Tuning a nanobody against RutC

The nanobody in these designs covers one face of a helix and a neighbouring proline-rich loop on RutC, a bacterial aminoacrylate peracid reductase. All structures and effects on binding described here are computed rather than measured.

Target sequence: MPKEYINPPGLSKSGYYTRILSITRPSKLIYIAGQVPSDENGKPVHVGDIRSQFIAVLDALTVQLQAAGATWDDVVFRRAYAVDVPAFVEHCVRDETFPAPWSREHPSPSTLIGVTALANPSFLIELEIAAVIGD

Starting nanobody: EVQLVESGGGLVQPGGSLTLSCAASGSTISNSFLAWYRQAPGKKRELVAGISRSDITLYMDSVKGRFTISRDNAKNSVYLQMNSLRAEDTAVYYCTALELGTRRKGTKTYWGQGTLVTVSS

Computed backbone of the complex, before any changes:
Amino acid sequence: MPKEYINPPGLSKSGYYTRILSITRPSKLIYIAGQVPSDENGKPVHVGDIRSQFIAVLDALTVQLQAAGATWDDVVFRRAYAVDVPAFVEHCVRDETFPAPWSREHPSPSTLIGVTALANPSFLIELEIAAVIGD
Amino acid sequence: EVQLVESGGGLVQPGGSLTLSCAASGSTISNSFLAWYRQAPGKKRELVAGISRSDITLYMDSVKGRFTISRDNAKNSVYLQMNSLRAEDTAVYYCTALELGTRRKGTKTYWGQGTLVTVSS
């Protein structure tokens, strides 16, 4: 399954995402529902702490990737929904100590969107991903 | 250098129980996704059970209700309680730790050498 990571000349480059990911002959497409920082009963965790909330979101996604037979290296798209985008960027994106599970060399395409609220007012962040597996 | 050492494998009759243990050294497991994989002869390695840093668990369908994964961060260990064992559970079982890195260091997966479980009359 060939993957092509493309940043066209004349457009800016980022260490946080690749502009284009082209995939040839995929075997399995995996869509994982947006994850929020909740416990097994759906209650918010780490209220008021965007860094810990995003770690909890990434843990839930790690579980679901494993359940689907995928890894973080198979992720082909990320979409983040944040109530406070500057805070999310400061604590979760630009912080070099943040335990982001994706490559700096080959990051997937990504969208970051500011929203007024998520499904519970205590959720500061939601992340949705897609993954692709070849044979 | 992280090392994972499995123990507790052996021969057991159908319907029996075993507890697998995995002791880690060289790093703490508190910041890792931990899992048990198994591989039967001539088959692909498959995920049996996993547990996240926040104790979210997952199980393959055929082991749900029979197997329980747990972690003890103080002992730097992960366990697999296997009950109601069947012949199809016969495999080499591997402990794994997915250490989530920082933005300076990448993610790493560590594997144990495996412990054999044989379910036979």
């Amino acid at each position: 399954m060939p993957k092509e990571y493309i940043n066209p000349p004349g457009l800016s480059k980022s260490g946080y995402y690749t502009r284009i990911l082209s995939i040839t002959r995929p075997s399995k497409l995996i869509y994982i529902a947006g994850q929020v920082p909740s416990d097994e009963n759906g209650k918010p965790v780490h209220v008021g702490d965007i860094r810990s909330q995003f770690i909890a979101v990434l843990d839930a996604l790690t579980v679901q990737l494993q359940a689907a037979g995928a890894t973080w290296d198979d992720v082909v798209f990320r979409r983040a929904y944040a109530v406070d985008v500057p805070a999310f960027v400061e604590h979760c994106v630009r912080d070099e100590t943040f335990p982001a599970p994706w490559s700096r060399e080959h990051p997937s395409p990504s969208t970051l969107i500011g929203v007024t609220a998520l499904a519970n007012p205590s959720f500061l962040i939601e992340l949705e991903i897609a993954a692709v597996i070849g044979d | 250098e992280v090392q994972l050492v499995e123990s507790g494998g052996g021969l057991v009759q159908p319907g029996g129980s075993l507890t697998l243990s995995c002791a880690a050294s060289g790093s703490t497991i508190s910041n890792s996704f931990l899992a048990w994989y198994r591989q039967a002869p001539g088959k692909k390695r498959e995920l049996v059970a996993g547990i996240s840093r926040s104790d979210i668990t997952l199980y393959m369908d055929s082991v749900k209700g029979r197997f329980t994964i747990s972690r003890d961060n103080a002992k730097n260990s992960v366990y697999l309680q296997m009950n109601s064992l069947r012949a199809e559970d016969t495999a080499v079982y591997y402990c794994t730790a997915l250490e989530l890195g920082t933005r300076r260091k990448g993610t790493k997966t560590y594997w144990g050498q495996g412990t054999l479980v044989t379910v036979s009359s």

Numbering is sequential along each chain and follows no antibody scheme. Substitutions are always in the binder, and each mutant is compared with the parent, the best design so far.

Arg103 in CDR3 rests on target Glu96 and Ala100 and hydrogen-bonds to target Val93 and Arg104. What follows from Arg103Asp for target engagement? Engagement is predicted to strengthen, and this mutant becomes the parent. Asp103 makes no lasting contact, but binder Gly101 gains a backbone hydrogen bond with target Ala100. Removing the arginine may let the loop settle more favourably.

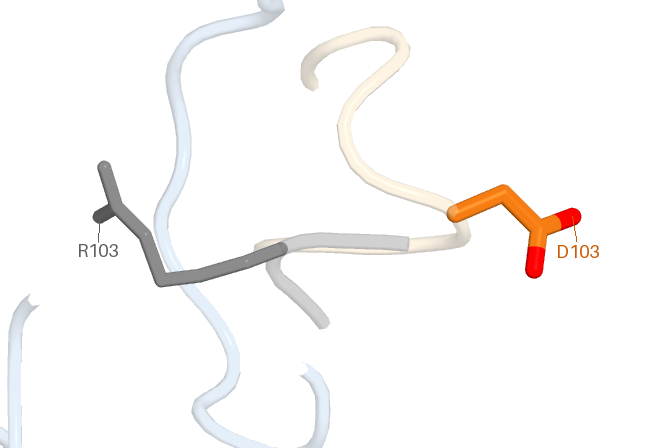
Arg103Asp, with the old binder laid onto the new pose, the old side chain gray and the new orange; target residues, blue elsewhere, are too distant to appear. Dashes in these pictures mark polar contacts in a single prediction; some don't hold up in repeat predictions, and the text doesn't count them.

Phe33 in CDR1 lies against target Thr62, Val63 and Gln66, and Ser52 in CDR2 hydrogen-bonds to target Asp59. What does Phe33Asn/Ser52Tyr do to affinity? It sharply lowers predicted affinity, leaving no reliable model of the complex. Either the loss of aromatic cover on the helix or crowding by tyrosine could be responsible.

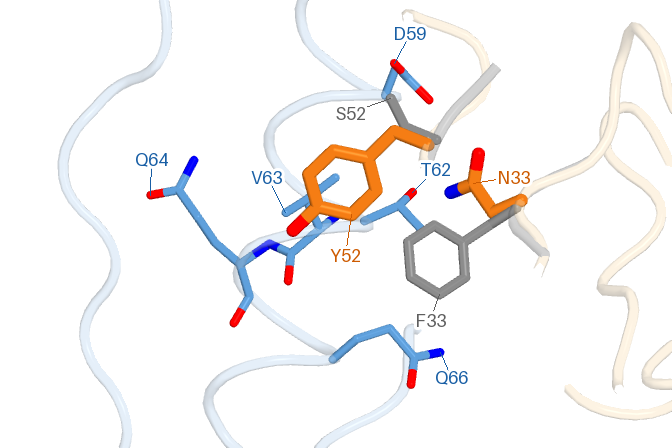
Phe33Asn/Ser52Tyr laid onto the parent's pose, with target Asp59, Thr62, Val63, Gln64 and Gln66.

Binder Leu58 in CDR2 touches target Gln66 and Ala67. Binder Arg104 in CDR3 forms a salt bridge with target Glu96 and hydrogen bonds to the target backbone at Val93, Asp95 and Arg104. Is Leu58Glu/Arg104Glu a gain, a loss or a wash? It is a large predicted loss, with no dependable binding mode. One carboxylate replaces a nonpolar contact and the other reverses a paired charge, so both may contribute.

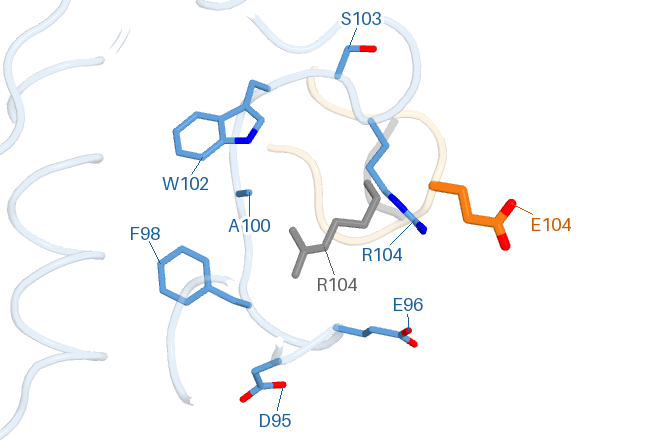
Arg104Glu among target residues including Asp95, Glu96 and Arg104.

Ser54 in CDR2 hydrogen-bonds to target Asp59. How does Ser54Lys alter recognition of the target? Predicted recognition worsens greatly, and the binder cannot be placed with confidence. Although lysine complements aspartate in charge, it may be too long for the spot that serine fills.

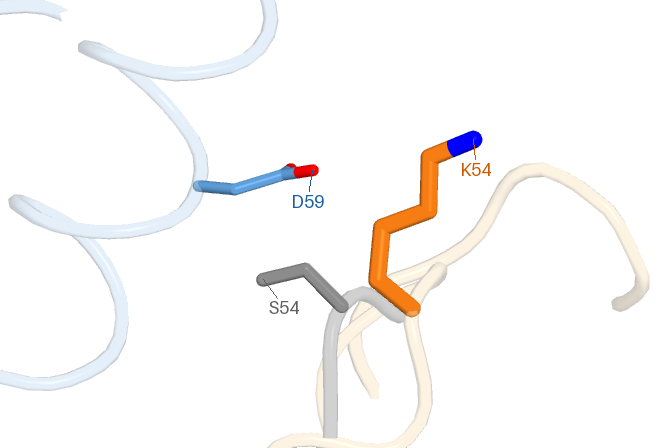
Ser54Lys beside target Asp59.

Leu100 in CDR3 only grazes target Thr62, Trp72, Pro99, Ala100 and Pro101. What consequence does Leu100Phe have for engagement? Stronger engagement is predicted, and the substitution is carried forward. Phe100 presses against target Thr62, Trp72 and Pro101, suggesting that the broad ring fills a largely nonpolar hollow better than leucine. Nearby, binder Thr102 meets target Thr97 and binder Asp103 gains a backbone bond with target Glu96, while binder Gly101 loses its backbone bond.

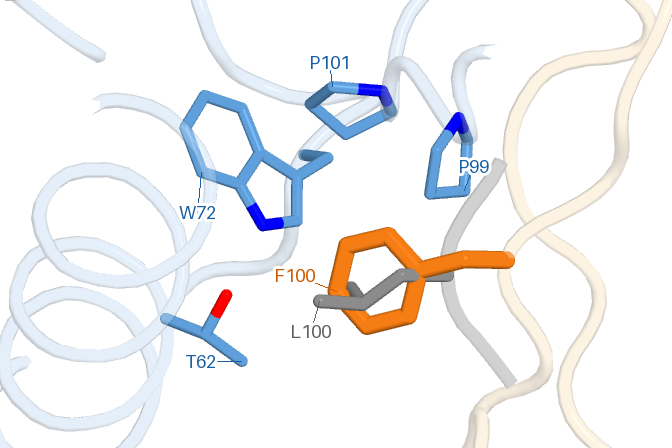
Leu100Phe with target Thr62, Trp72, Pro99 and Pro101.

In this parent, binder Arg104 hydrogen-bonds to the backbone of target Gly15, lies against target Tyr16 and Arg104, and pairs with the latter's backbone. What does Arg104Ile do to affinity? Computed affinity falls steeply. Ile104 keeps only the backbone pairing, and the binder also loses the Thr102 contact and the Asp103 bond to target Glu96. A short, branched side chain probably cannot match arginine's reach.

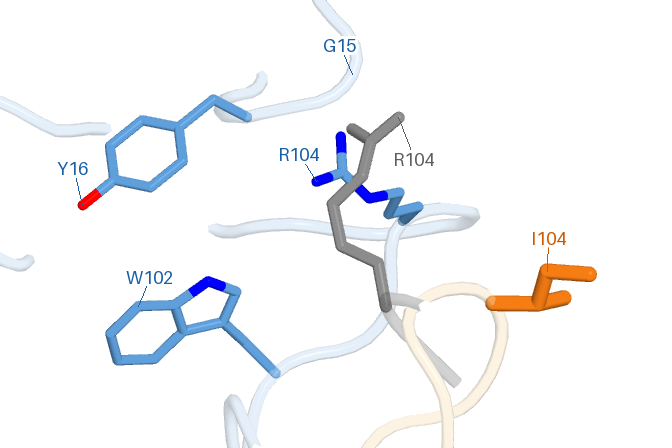
Arg104Ile with target Gly15, Tyr16, Trp102 and Arg104.

With the same arginine reaching target Gly15 and Tyr16, is Arg104Glu alone a gain, a loss or a wash? The prediction is a loss. Glu104 keeps the backbone pairing and adds a backbone bond to target Ser103, but gives up both of those side-chain contacts. It also sits near target Glu105, where repulsion may add to the cost.

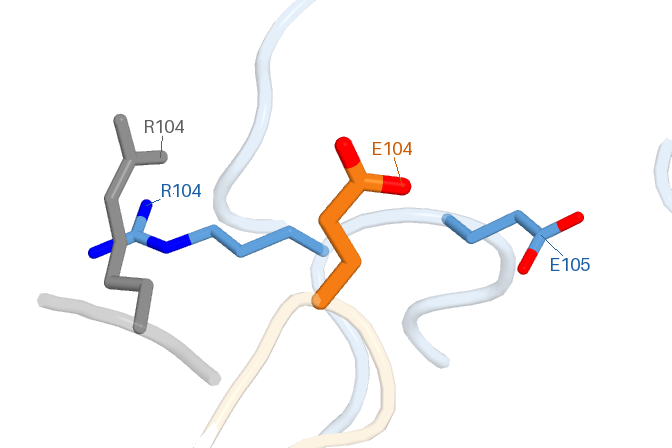
Arg104Glu, with the old binder laid onto the new pose, beside target Arg104 and Glu105.

Binder Leu58 rests on target Gln66 and Ala67, while Gly106 in CDR3 skims the target loop from Ala100 to Ser103. How does Leu58Trp/Gly106Asp alter recognition? Modelled recognition becomes much worse. Trp58 meets target Val63 and Ala67, Asp106 finds no steady partner, and the binder shifts, losing contacts from its Arg53, Ser54 and Ile56 to the helix. Added bulk at either site could drive the displacement.

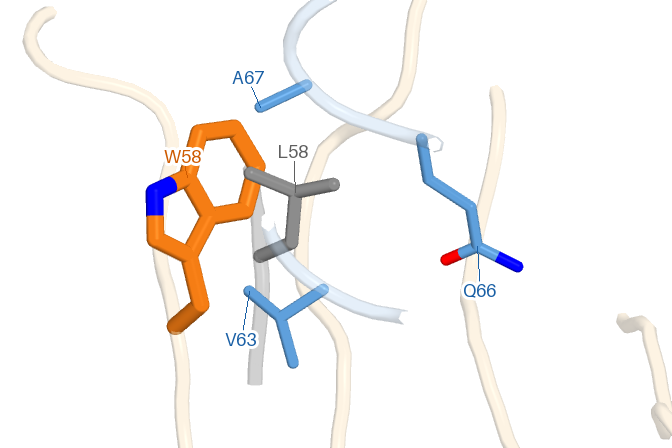
Leu58Trp with target Val63, Gln66 and Ala67.

What follows for engagement from Gly106Met, which changes only that glycine beside the target loop? Far weaker engagement is predicted, and no trustworthy complex emerges. The position may lack room for a side chain, or CDR3 may need a backbone shape that glycine adopts most easily.

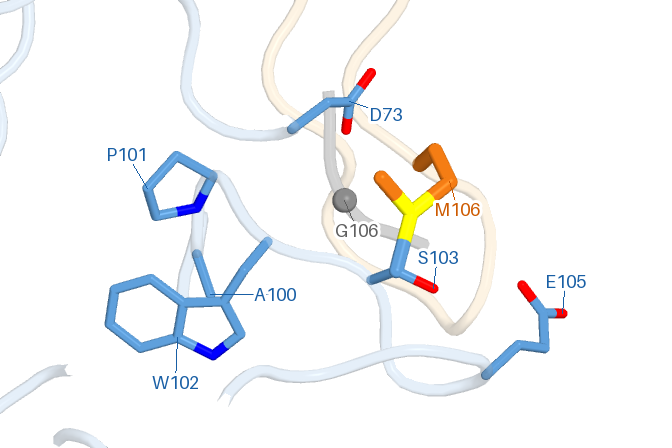
Gly106Met with target Asp73, Ala100 to Ser103, and Glu105.

Binder Ser54 bonds to target Asp59 through both side chain and backbone, and binder Arg104 still reaches target Gly15 and Tyr16. What does Ser54His/Arg104Gln do to affinity? It lowers the expected affinity. His54 retains only the side-chain bond, and Gln104 stays against target Arg104 but loses Gly15 and Tyr16. The two effects cannot be separated.

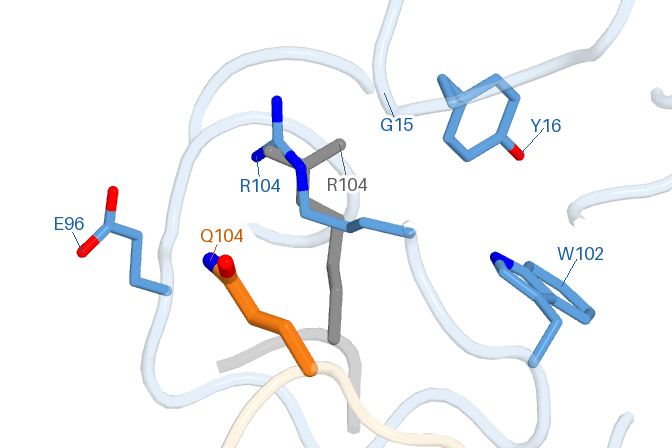
Arg104Gln with target Gly15, Tyr16, Glu96, Trp102 and Arg104.

Arg104Lys puts a different positive side chain in place of the one touching target Gly15 and Tyr16. Gain, loss or wash? It is computed to be a loss. Lys104 forms a salt bridge with target Glu96 but lets go of Gly15 and Tyr16. Charge alone seems insufficient, and arginine's long reach and flat, hydrogen-bonding tip probably matter.

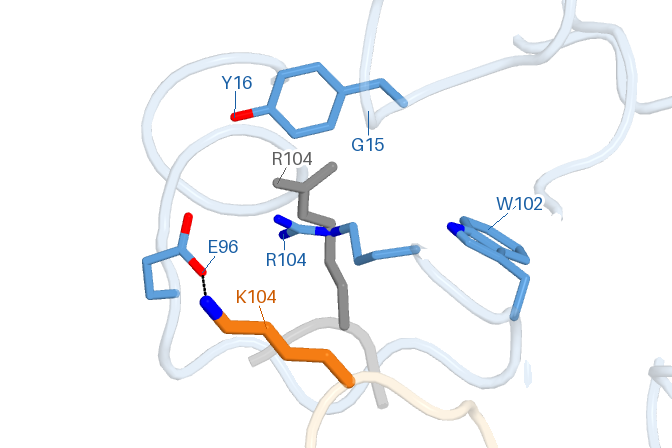
Arg104Lys with target Gly15, Tyr16, Glu96, Trp102 and Arg104.

In CDR3, Gly101 brushes target Phe98, Pro99 and Ala100, and Thr107 leans on target Trp72 and Pro101. How does Gly101Leu/Thr107Ser alter recognition? Recognition is predicted to improve, and this mutant becomes the parent. Leu101 makes only light contact, while Ser107 stays against target Pro101 and gains a backbone bond with it. Binder Phe100 trades target Thr62 for target Leu58 and Ala100. The ring may be better seated, though neither substitution can be credited alone.

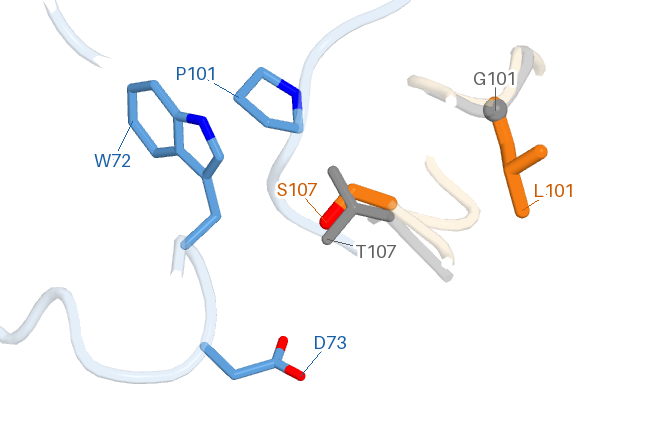
Gly101Leu/Thr107Ser with target Trp72, Asp73 and Pro101.

Asp55 in CDR2 has no lasting contact with the target. What consequence does Asp55Gly have for engagement? Essentially no change is predicted, and the parent is kept. Gly55 likewise finds no partner, so this side chain probably contributes little.

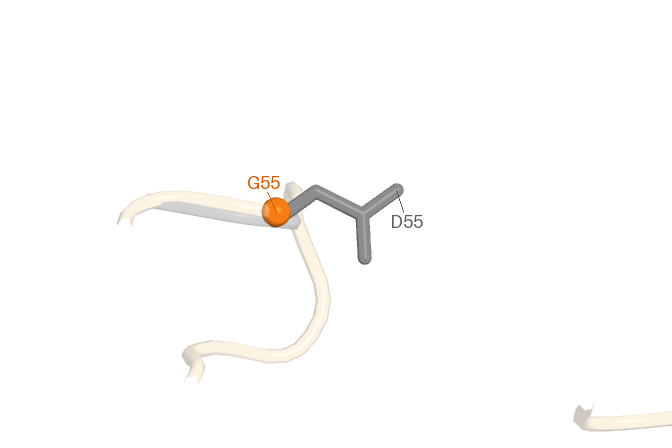
Asp55Gly, with no target residue near enough to draw.

Binder Leu101 lightly touches target Phe98, Pro99 and Ala100. What does Leu101Phe do to affinity? Predicted affinity drops. Phe101 touches the same residues just as lightly, and despite new hydrogen bonds elsewhere in CDR3, binder Phe100 loses its packing against target Leu58, Trp72 and Ala100. The second ring may unseat its neighbour.

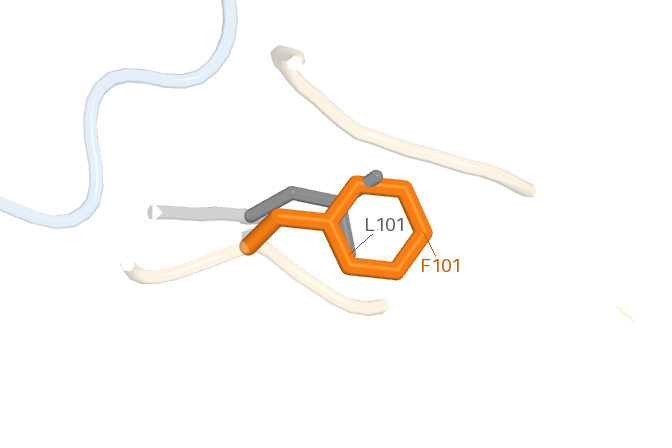
Leu101Phe, with no target residue near enough to draw.

Binder Phe100 nestles among target Leu58, Trp72, Pro99, Ala100 and Pro101. Is Phe100Tyr a gain, a loss or a wash? It is a heavy predicted loss. Tyr100 hydrogen-bonds to target Thr62 but stays packed only against Pro99. Accommodating the hydroxyl apparently draws the ring out of its nonpolar seat.

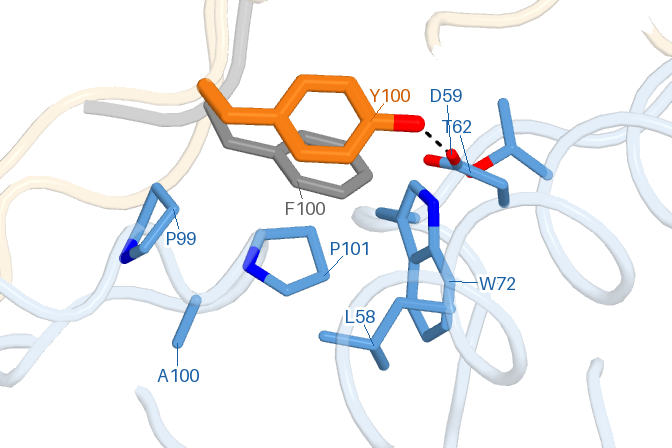
Phe100Tyr with target residues including Leu58, Thr62, Trp72 and Pro99.

The best design overall carries Leu100Phe/Gly101Leu/Arg103Asp/Thr107Ser. Its interface is modelled with confidence, and it is predicted to bind far better than the starting nanobody.

Final nanobody: EVQLVESGGGLVQPGGSLTLSCAASGSTISNSFLAWYRQAPGKKRELVAGISRSDITLYMDSVKGRFTISRDNAKNSVYLQMNSLRAEDTAVYYCTALEFLTDRKGSKTYWGQGTLVTVSS

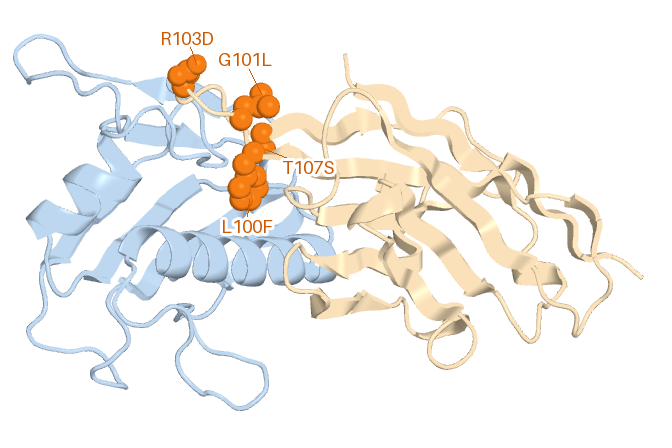
The final complex, with the target pale blue, the binder pale orange and the side chains that differ from the start as orange spheres.

On the target helix, the predictions favor keeping the original contacts: binder Phe33, Leu47, Ile56 and Leu58 give nonpolar cover to target Thr62, Val63, Gln66 and Ala67, binder Tyr37 bonds to target Gln66, and binder Arg53 pairs with target Asp59. Serine is preferred to lysine at binder position 54. Of the other residues named here, Phe33 and Leu58 are changed only in double mutants and the rest not at all, so their individual worth is less certain.

In CDR3, the predictions favor phenylalanine at 100 for the hollow beside target Trp72, and arginine at 104 to reach target Gly15 and Tyr16 while pairing with the target backbone. Around these they favor aspartate over arginine at 103, glycine at 106, and leucine at 101 together with serine at 107. They argue against a hydroxyl on the ring at 100, phenylalanine at 101 and shorter side chains at 104, even when such a change brings a new hydrogen bond or salt bridge.